Side chains at the interface of a minibinder and a DNA transformation protein

The target is a DNA transformation protein from Eubacterium, or possibly one domain of it. Its sequence is: MNELDQIKELHDMLNIGLGFEKDLKKVGINTPDELRKVGSKEAFLRLKRGGVQNLNLNKLAALEGAIRNVKKYALDESTREDMEEFYMTYEL

The binder is an 80-residue minibinder that meets the target with two helices. Its starting sequence is: HLSPGERRALRSRRKELLRILVDQKKTLDDLHSFIKQQEAAGKAGSRAGVRAQQAFDDLSAKHAVLKAEYRRIKAILKAN

Backbone model:
């Protein structure tokens, strides 16, 4: 049924809407399983290298939350700090 | 080796630095985007473009100093 079809698209994942799905597809990440394999940090770097605008810490948290199937605001402290450390240190 | 009090103080400073560094990175990214917009429009030498570049350079220097402190604290905590 339609509910089961919703699980297979990127925009069916928590924290990921149609716009963010479009951005991910531009950089070769087309499915939830691909996003899980790539991981939040590498996906974020690909998006940055691919010229996606307005990538910020909230977008990084959205990716990690989507992979973990939790809302981005519900990431535990240790995971949020890991995202923050990556955000302030990454290089392209 | 660290006393429990010294360890708590270092962890507290580490967390404070992380908040500052994240906020600085957000501002640096915004300045970078604006500077690139100005370059693309042929306005790198405009008053706004020059001010943005000065702000970016100043904040980059402060950011580098605090990143080094953050890394030193992490190394101390890891070793102890």
């Amino acid at each position: 049924m339609n509910e089961l079809d919703q699980i297979k698209e990127l925009h069916d994942m928590l924290n990921i809407g149609l716009g963010f799905e479009k951005d991910l597809k531009k950089v070769g990440i087309n499915t939830p399983d691909e996003l899980r394999k790539v991981g939040s940090k590498e996906a974020f770097l690909r998006l940055k290298r691919g010229g996606v605008q307005n990538l910020n810490l909230n977008k990084l948290a959205a990716l990690e939350g989507a992979i973990r199937n939790v809302k981005k605001y519900a990431l535990d402290e240790s995971t949020r700090e890991d995202m923050e450390e990556f955000y302030m240190t990454y290089e392209l | 080796h660290l006393s429990p009090g010294e360890r708590r103080a270092l962890r507290s400073r580490r967390k404070e630095l992380l908040r500052i560094l994240v906020d600085q990175k957000k501002t640096l990214d915004d300045l970078h985007s604006f500077i690139k917009q100005q370059e693309a429009a042929g306005k790198a030498g405009s008053r706004a473009g020059v001010r943005a570049q000065q702000a970016f350079d100043d904040l980059s220097a402060k950011h580098a100093v605090l990143k080094a402190e953050y890394r030193r604290i992490k190394a101390i905590l890891k070793a102890n």

The site centres on the target's last helix, where the acidic E77, E81, E84 and E85 lead into the more hydrophobic Y87 and M88, followed by a loop carrying Y90. In the starting design, binder residues R14, K15 and K74 form salt bridges with the acidic stretch, while binder L18, L21, K25, K67 and Y70 gather around target M88.

Every structure and outcome here is a computed prediction, with nothing measured in a laboratory. Each candidate is made from the current lead, the best design so far, and ranked against it. Mutations are always in the binder.

Problem. If L21->F were made, would predicted binding suffer?

Solution. Yes, severely. L21, on the binder's first helix, rests against target M88, and with phenylalanine there the binder cannot be placed reliably on the target. The ring may be too bulky for the space, though there are no dependable new contacts to confirm it. The starting design remains the current lead.

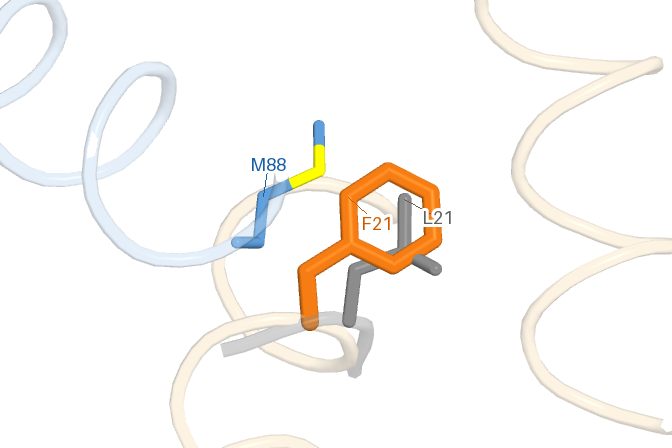
L21->F beside target M88, with the variant laid onto the earlier design's pose, the old side chain in gray, the new one in orange and the target in blue. Throughout, dashed lines are the polar contacts of just the one model drawn; a bond that most other predictions lack is treated as absent in the text.

Problem. In predicted binding, is Y70->R an improvement or a regression?

Solution. A regression. Y70, on the binder's second helix, hydrogen-bonds to target E85 and lies against E85 and M88. Arginine pairs with target E84 instead. New hydrogen bonds form elsewhere, to target Y90 and the M88 backbone, but binder R14 and K15 lose their salt bridges. Tyrosine's broad ring and polar tip seem better suited to a spot where acidic and hydrophobic surfaces meet, and it stays.

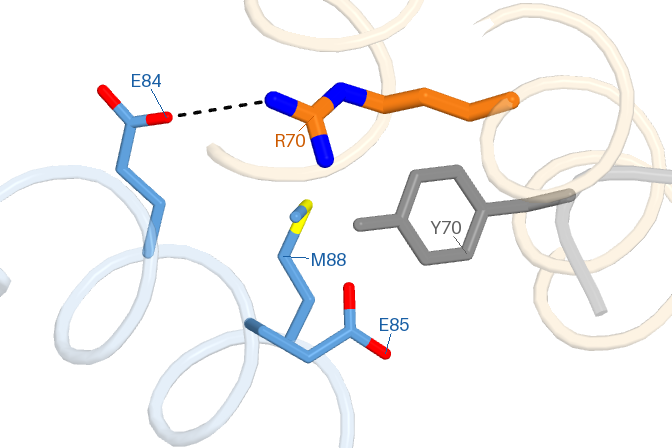
Y70->R with target E84, E85 and M88.

Problem. Does K25->M represent an improvement in modelled binding?

Solution. Yes, it does. Lysine at this first-helix position lies against target Y87, M88 and Y90, hydrogen-bonding to Y90 and the backbone of Y87. Methionine gives up those bonds, keeps the packing and extends it to target L92. Binder H32 and F56 also settle against L92, and binder H63 gains a hydrogen bond to the backbone of target M88, although binder K26 leaves target L57. A long, uncharged chain probably suits this hydrophobic patch because it can be buried without stripping water from a charge. This candidate becomes the current lead.

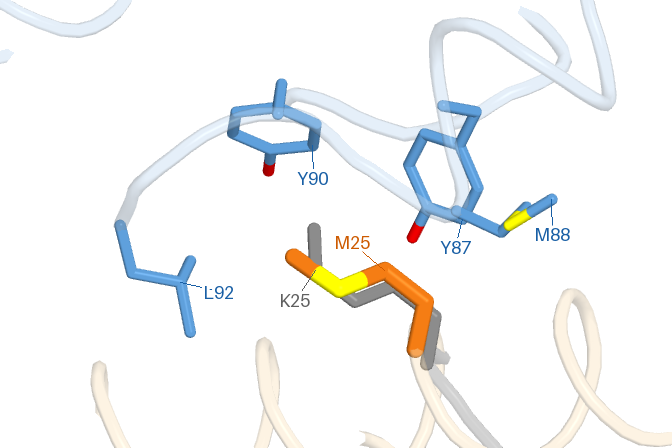
K25->M with target Y87, M88, Y90 and L92.

Problem. Is L28->Y predicted to give the target a stronger partner than the current lead?

Solution. No, a far weaker one. L28, on the binder's first helix, only grazes target L92, yet with tyrosine no trustworthy arrangement of the complex emerges. One possible reading is that a residue can make little contact and still have no room to grow. Leucine is retained.

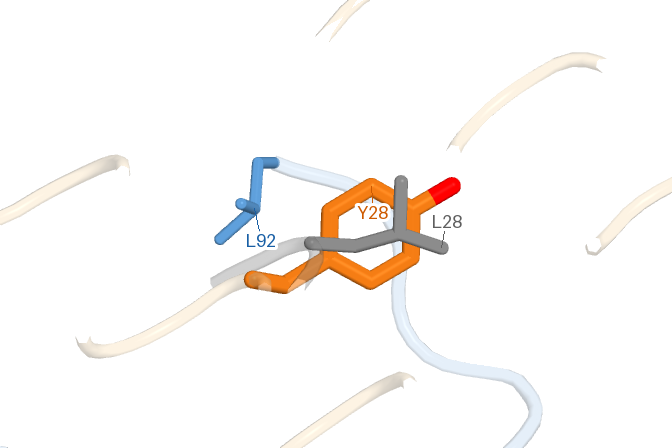
L28->Y with target L92.

Problem. True or false: relative to the current lead, M25->Q would favor predicted binding.

Solution. False; it is expected to disfavor binding. Glutamine still meets target Y87 and M88 but lacks methionine's contacts with Y90 and L92, and binder H32 and F56 come away from L92 too. Since these side chains are similar in length, the polar amide is the likely difficulty. Methionine stays.

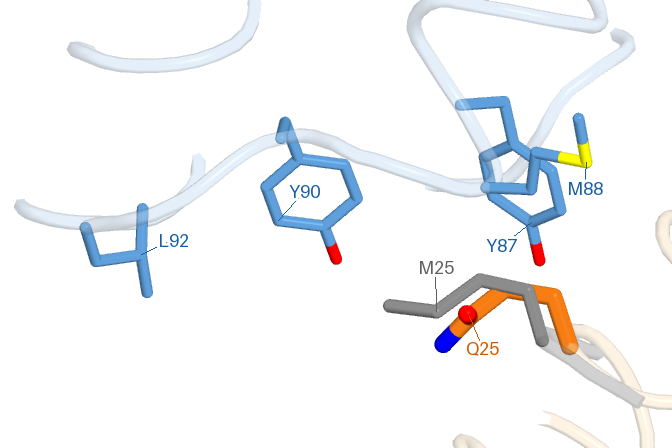
M25->Q with target Y87, M88, Y90 and L92.

Problem. How does L18->I affect the predicted favorability of binding?

Solution. It goes down. L18, on the binder's first helix, spans target E81, E84, E85 and M88, whereas isoleucine reaches only E84 and M88. The salt bridges from binder R14 to target E81 and from binder K15 to target E77 disappear, as does the contact of binder V22 with target E84. The two isomers differ in where they branch, so shape appears to matter here. The current lead is unchanged.

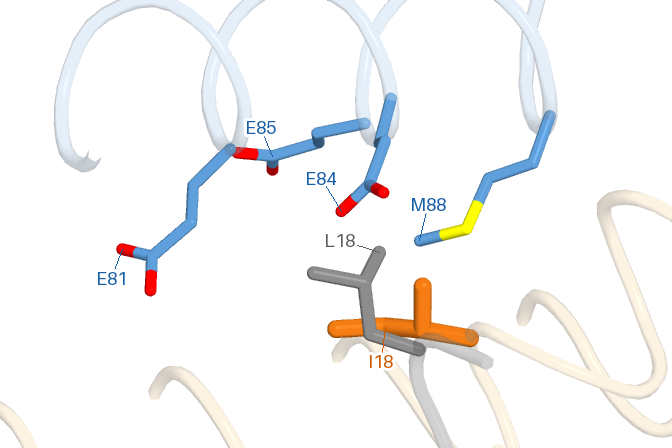
L18->I with target E81, E84, E85 and M88.

Problem. If L18->Y were made, would modelled binding suffer?

Solution. Yes, greatly. Leucine fits against target M88 and the neighbouring glutamates, while the tyrosine candidate has no dependable bound structure. A large, rigid ring may be unable to lie as closely against the target's helix. L18 remains in the binder.

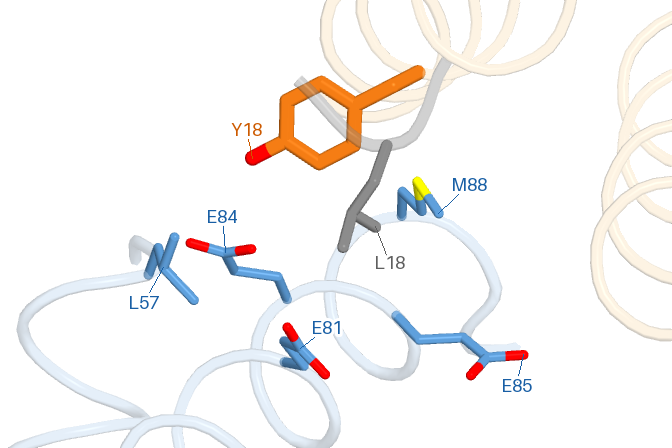
L18->Y with target L57, E81, E84, E85 and M88.

Problem. In computed binding, is R11->E an improvement on the current lead or a regression?

Solution. An improvement. Neither arginine nor glutamate at this first-helix position keeps a lasting contact with the target, so the contacts do not explain the result. Reversing the charge might ease repulsion in an arginine-rich stretch of the binder, but that is conjecture. The current lead now carries K25->M + R11->E.

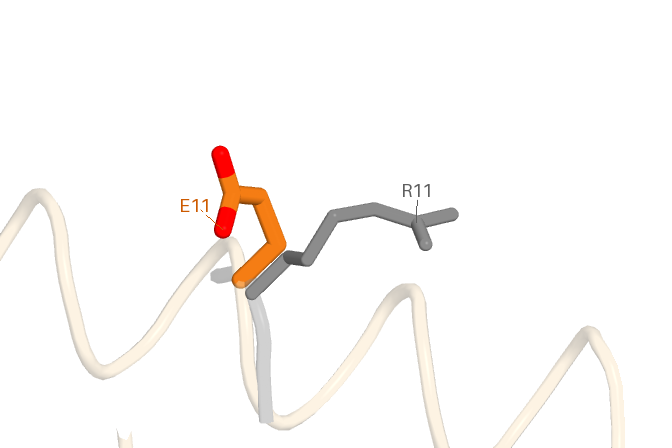
R11->E, with no target residue near enough to be drawn.

Problem. Does D29->F improve predicted binding to the target?

Solution. No, it is a regression. In the current lead, D29 on the binder's first helix forms a salt bridge with target K48 and leans on L92. Phenylalanine exchanges the salt bridge for packing across target Y87, Y90 and L92. The broader contact does not pay off, perhaps because so large a ring sits awkwardly there. The mutation is set aside.

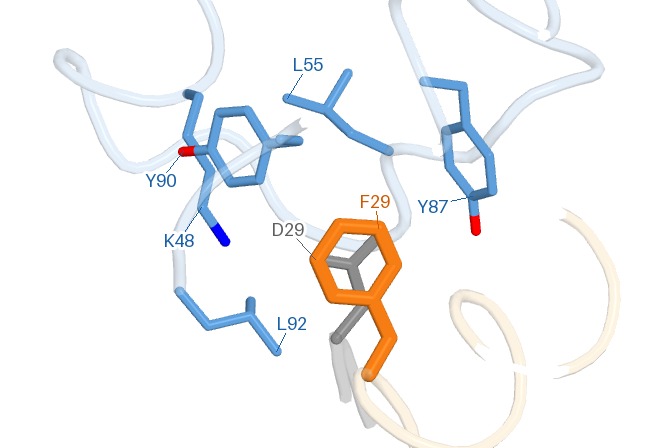
D29->F with target K48, L55, Y87, Y90 and L92.

Problem. Would L21->M be expected to give the target a stronger partner?

Solution. No, a weaker one. Methionine touches target M88 as leucine does, but binder K67 loses its own contact with M88. Taken with the phenylalanine candidate, this suggests that position 21 needs leucine's particular shape as well as its hydrophobicity. Leucine is kept.

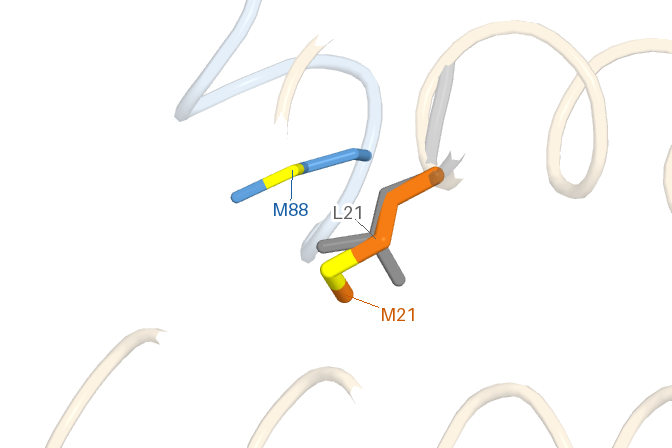
L21->M with target M88.

Problem. True or false: V22->L would favor modelled binding.

Solution. False; it is predicted to disfavor binding strongly. In the current lead, V22 on the binder's first helix sits against target E84 and Y87, and leucine retains only E84. Binder L18 also loses target E85, while binder H63 and K67 no longer nestle against target M88. Such scattered losses suggest that the longer side chain props the surfaces apart. Valine stays.

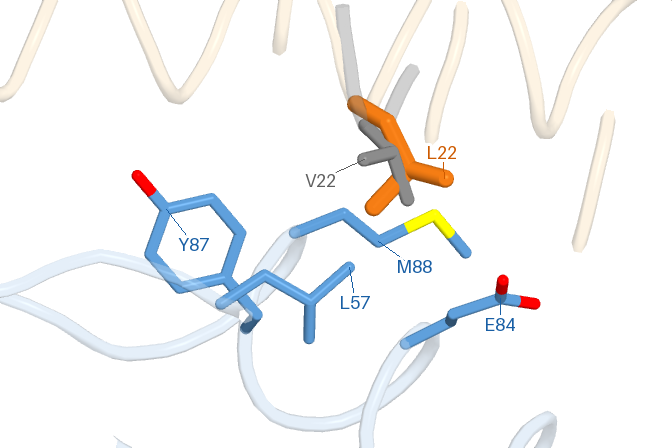
V22->L with target L57, E84, Y87 and M88.

Problem. What does D29->V do to the computed favorability of binding?

Solution. It goes up. Aspartate's salt bridge to target K48 and its packing with L92 give way to faint contacts with target L55, Y87, Y90 and L92, and binder H63 stops packing against target M88. The contacts alone do not account for the gain. Given how phenylalanine fares, a small nonpolar residue may suit the rim of this hydrophobic patch by bringing neither charge nor bulk. The current lead becomes K25->M + R11->E + D29->V.

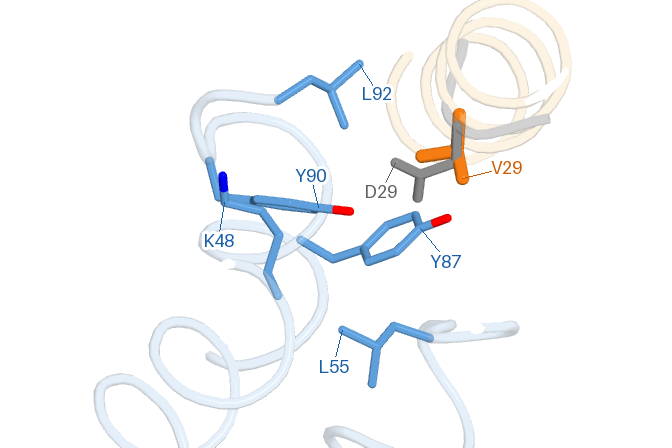
D29->V with target K48, L55, Y87, Y90 and L92.

Problem. Would predicted binding suffer if L18->K were made?

Solution. Yes, badly. Lysine forms salt bridges with target E81 and E84 and still lies against E84 and M88, but leucine's packing with E81 and E85 is gone. Binder K15 loses its bridge to target E77, binder K67 leaves target M88, and binder V22 shifts from target E84 to M88. Glutamates have hydrocarbon stems as well as charged tips, and fitting against those stems may matter more here than pairing charges. The current lead stands.

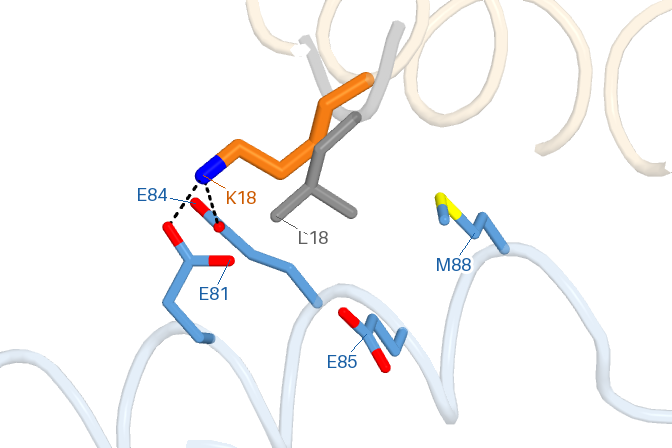
L18->K with target E81, E84, E85 and M88.

Problem. In modelled binding, is M25->S an improvement or a regression?

Solution. A large regression. Serine stays in touch with target Y87 and M88 but not with Y90 and L92, which it is presumably too short to reach. Binder V22 also parts from target Y87, and binder K67 from target M88. Methionine is retained.

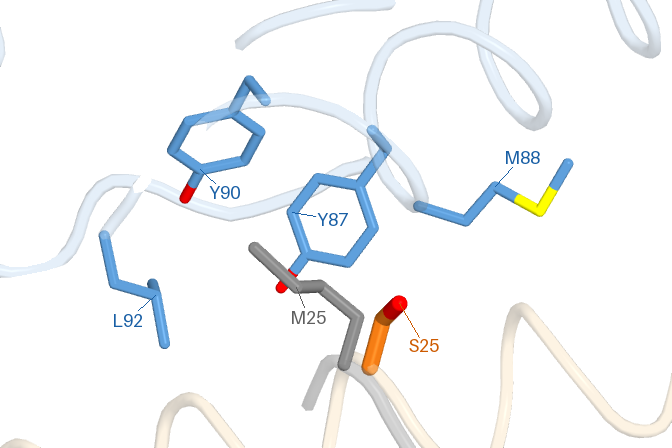
M25->S with target Y87, M88, Y90 and L92.

Problem. Does L28->I represent an improvement in predicted binding?

Solution. No; it comes out about level with the current lead. Isoleucine, like leucine, just brushes target L92. This peripheral position seems to tolerate a change of branching at equal size, in contrast to the bulk of tyrosine. The mutation is not carried forward.

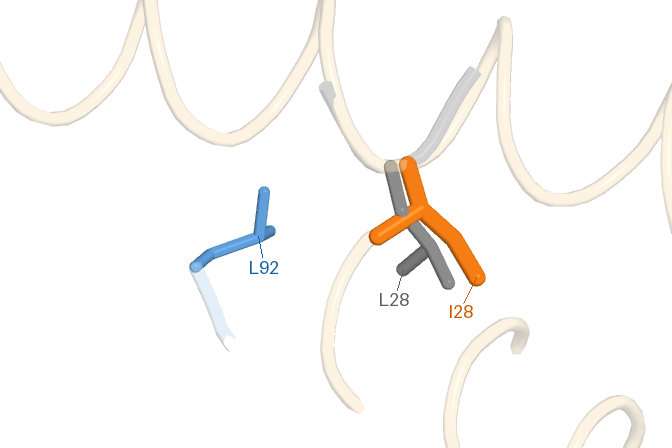
L28->I with target L92.

Problem. Is M25->L predicted to make the binder a stronger partner for the target?

Solution. No, a much weaker one. Leucine covers target Y87 and M88 and, like glutamine and serine, misses Y90 and L92. Binder K67 gains a hydrogen bond to the backbone of target M88, but binder L18 loses target E85, and binder V22 and K26 lose target Y87. Hydrophobicity alone is apparently insufficient without methionine's slender, flexible reach. Methionine stays.

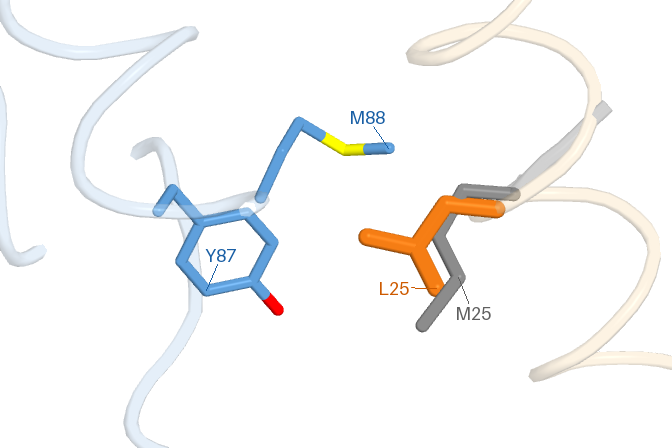
M25->L with target Y87 and M88, the old binder laid onto the new pose.

Problem. True or false: relative to the current lead, R14->N would favor computed binding.

Solution. False; it is expected to disfavor binding. R14, on the binder's first helix, forms a salt bridge with target E81, while asparagine makes no persistent contact. It probably lacks both the length and the charge for the job. Arginine is kept.

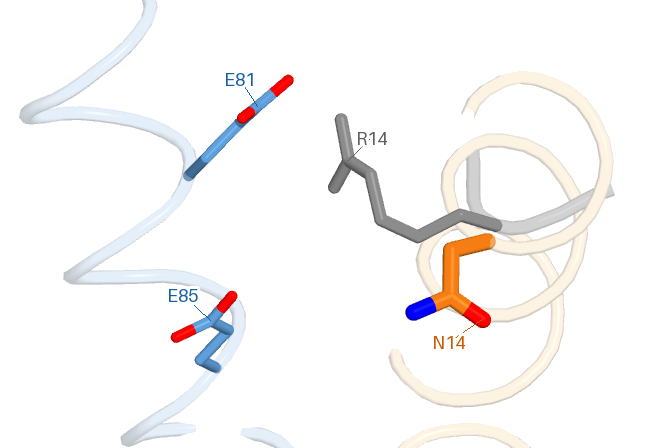
R14->N with target E81 and E85.

The best design overall carries R11->E + K25->M + D29->V. It ranks far above the start in predicted binding, and its interface is modelled with confidence. Its sequence is: HLSPGERRALESRRKELLRILVDQMKTLVDLHSFIKQQEAAGKAGSRAGVRAQQAFDDLSAKHAVLKAEYRRIKAILKAN

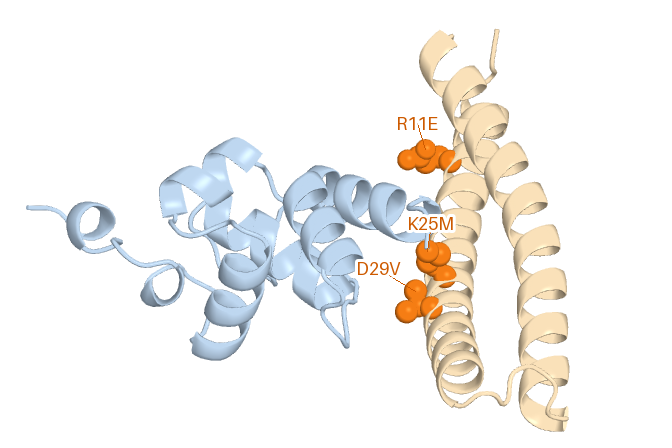
The whole final complex, with the target in pale blue, the binder in pale orange and the side chains that differ from the start as orange spheres.

What, then, does this target want from a binder? The predictions favor a closely fitted hydrophobic centre over target Y87 and M88, built from leucines at binder positions 18 and 21, valine at 22 and methionine at 25. Of the residues tried at 25, only methionine extends to target L92, where binder H32 and F56 join it. From the second helix, binder H63, K67 and Y70 complete the enclosure of target M88, with tyrosine preferred to arginine at 70.

Around that centre, the favored design pairs binder R14, K15 and K74 with target E81, E77 and E85 respectively, although only R14 is tested directly. The predictions also prefer a small nonpolar valine at binder position 29, accept leucine or isoleucine at 28, and favor glutamate over arginine at 11 for reasons the contacts leave open. They weigh against aromatic rings at 18, 21, 28 and 29, a longer side chain at 22, and trading the close fit at 18 or 70 for a positive charge, however inviting the target's glutamates look.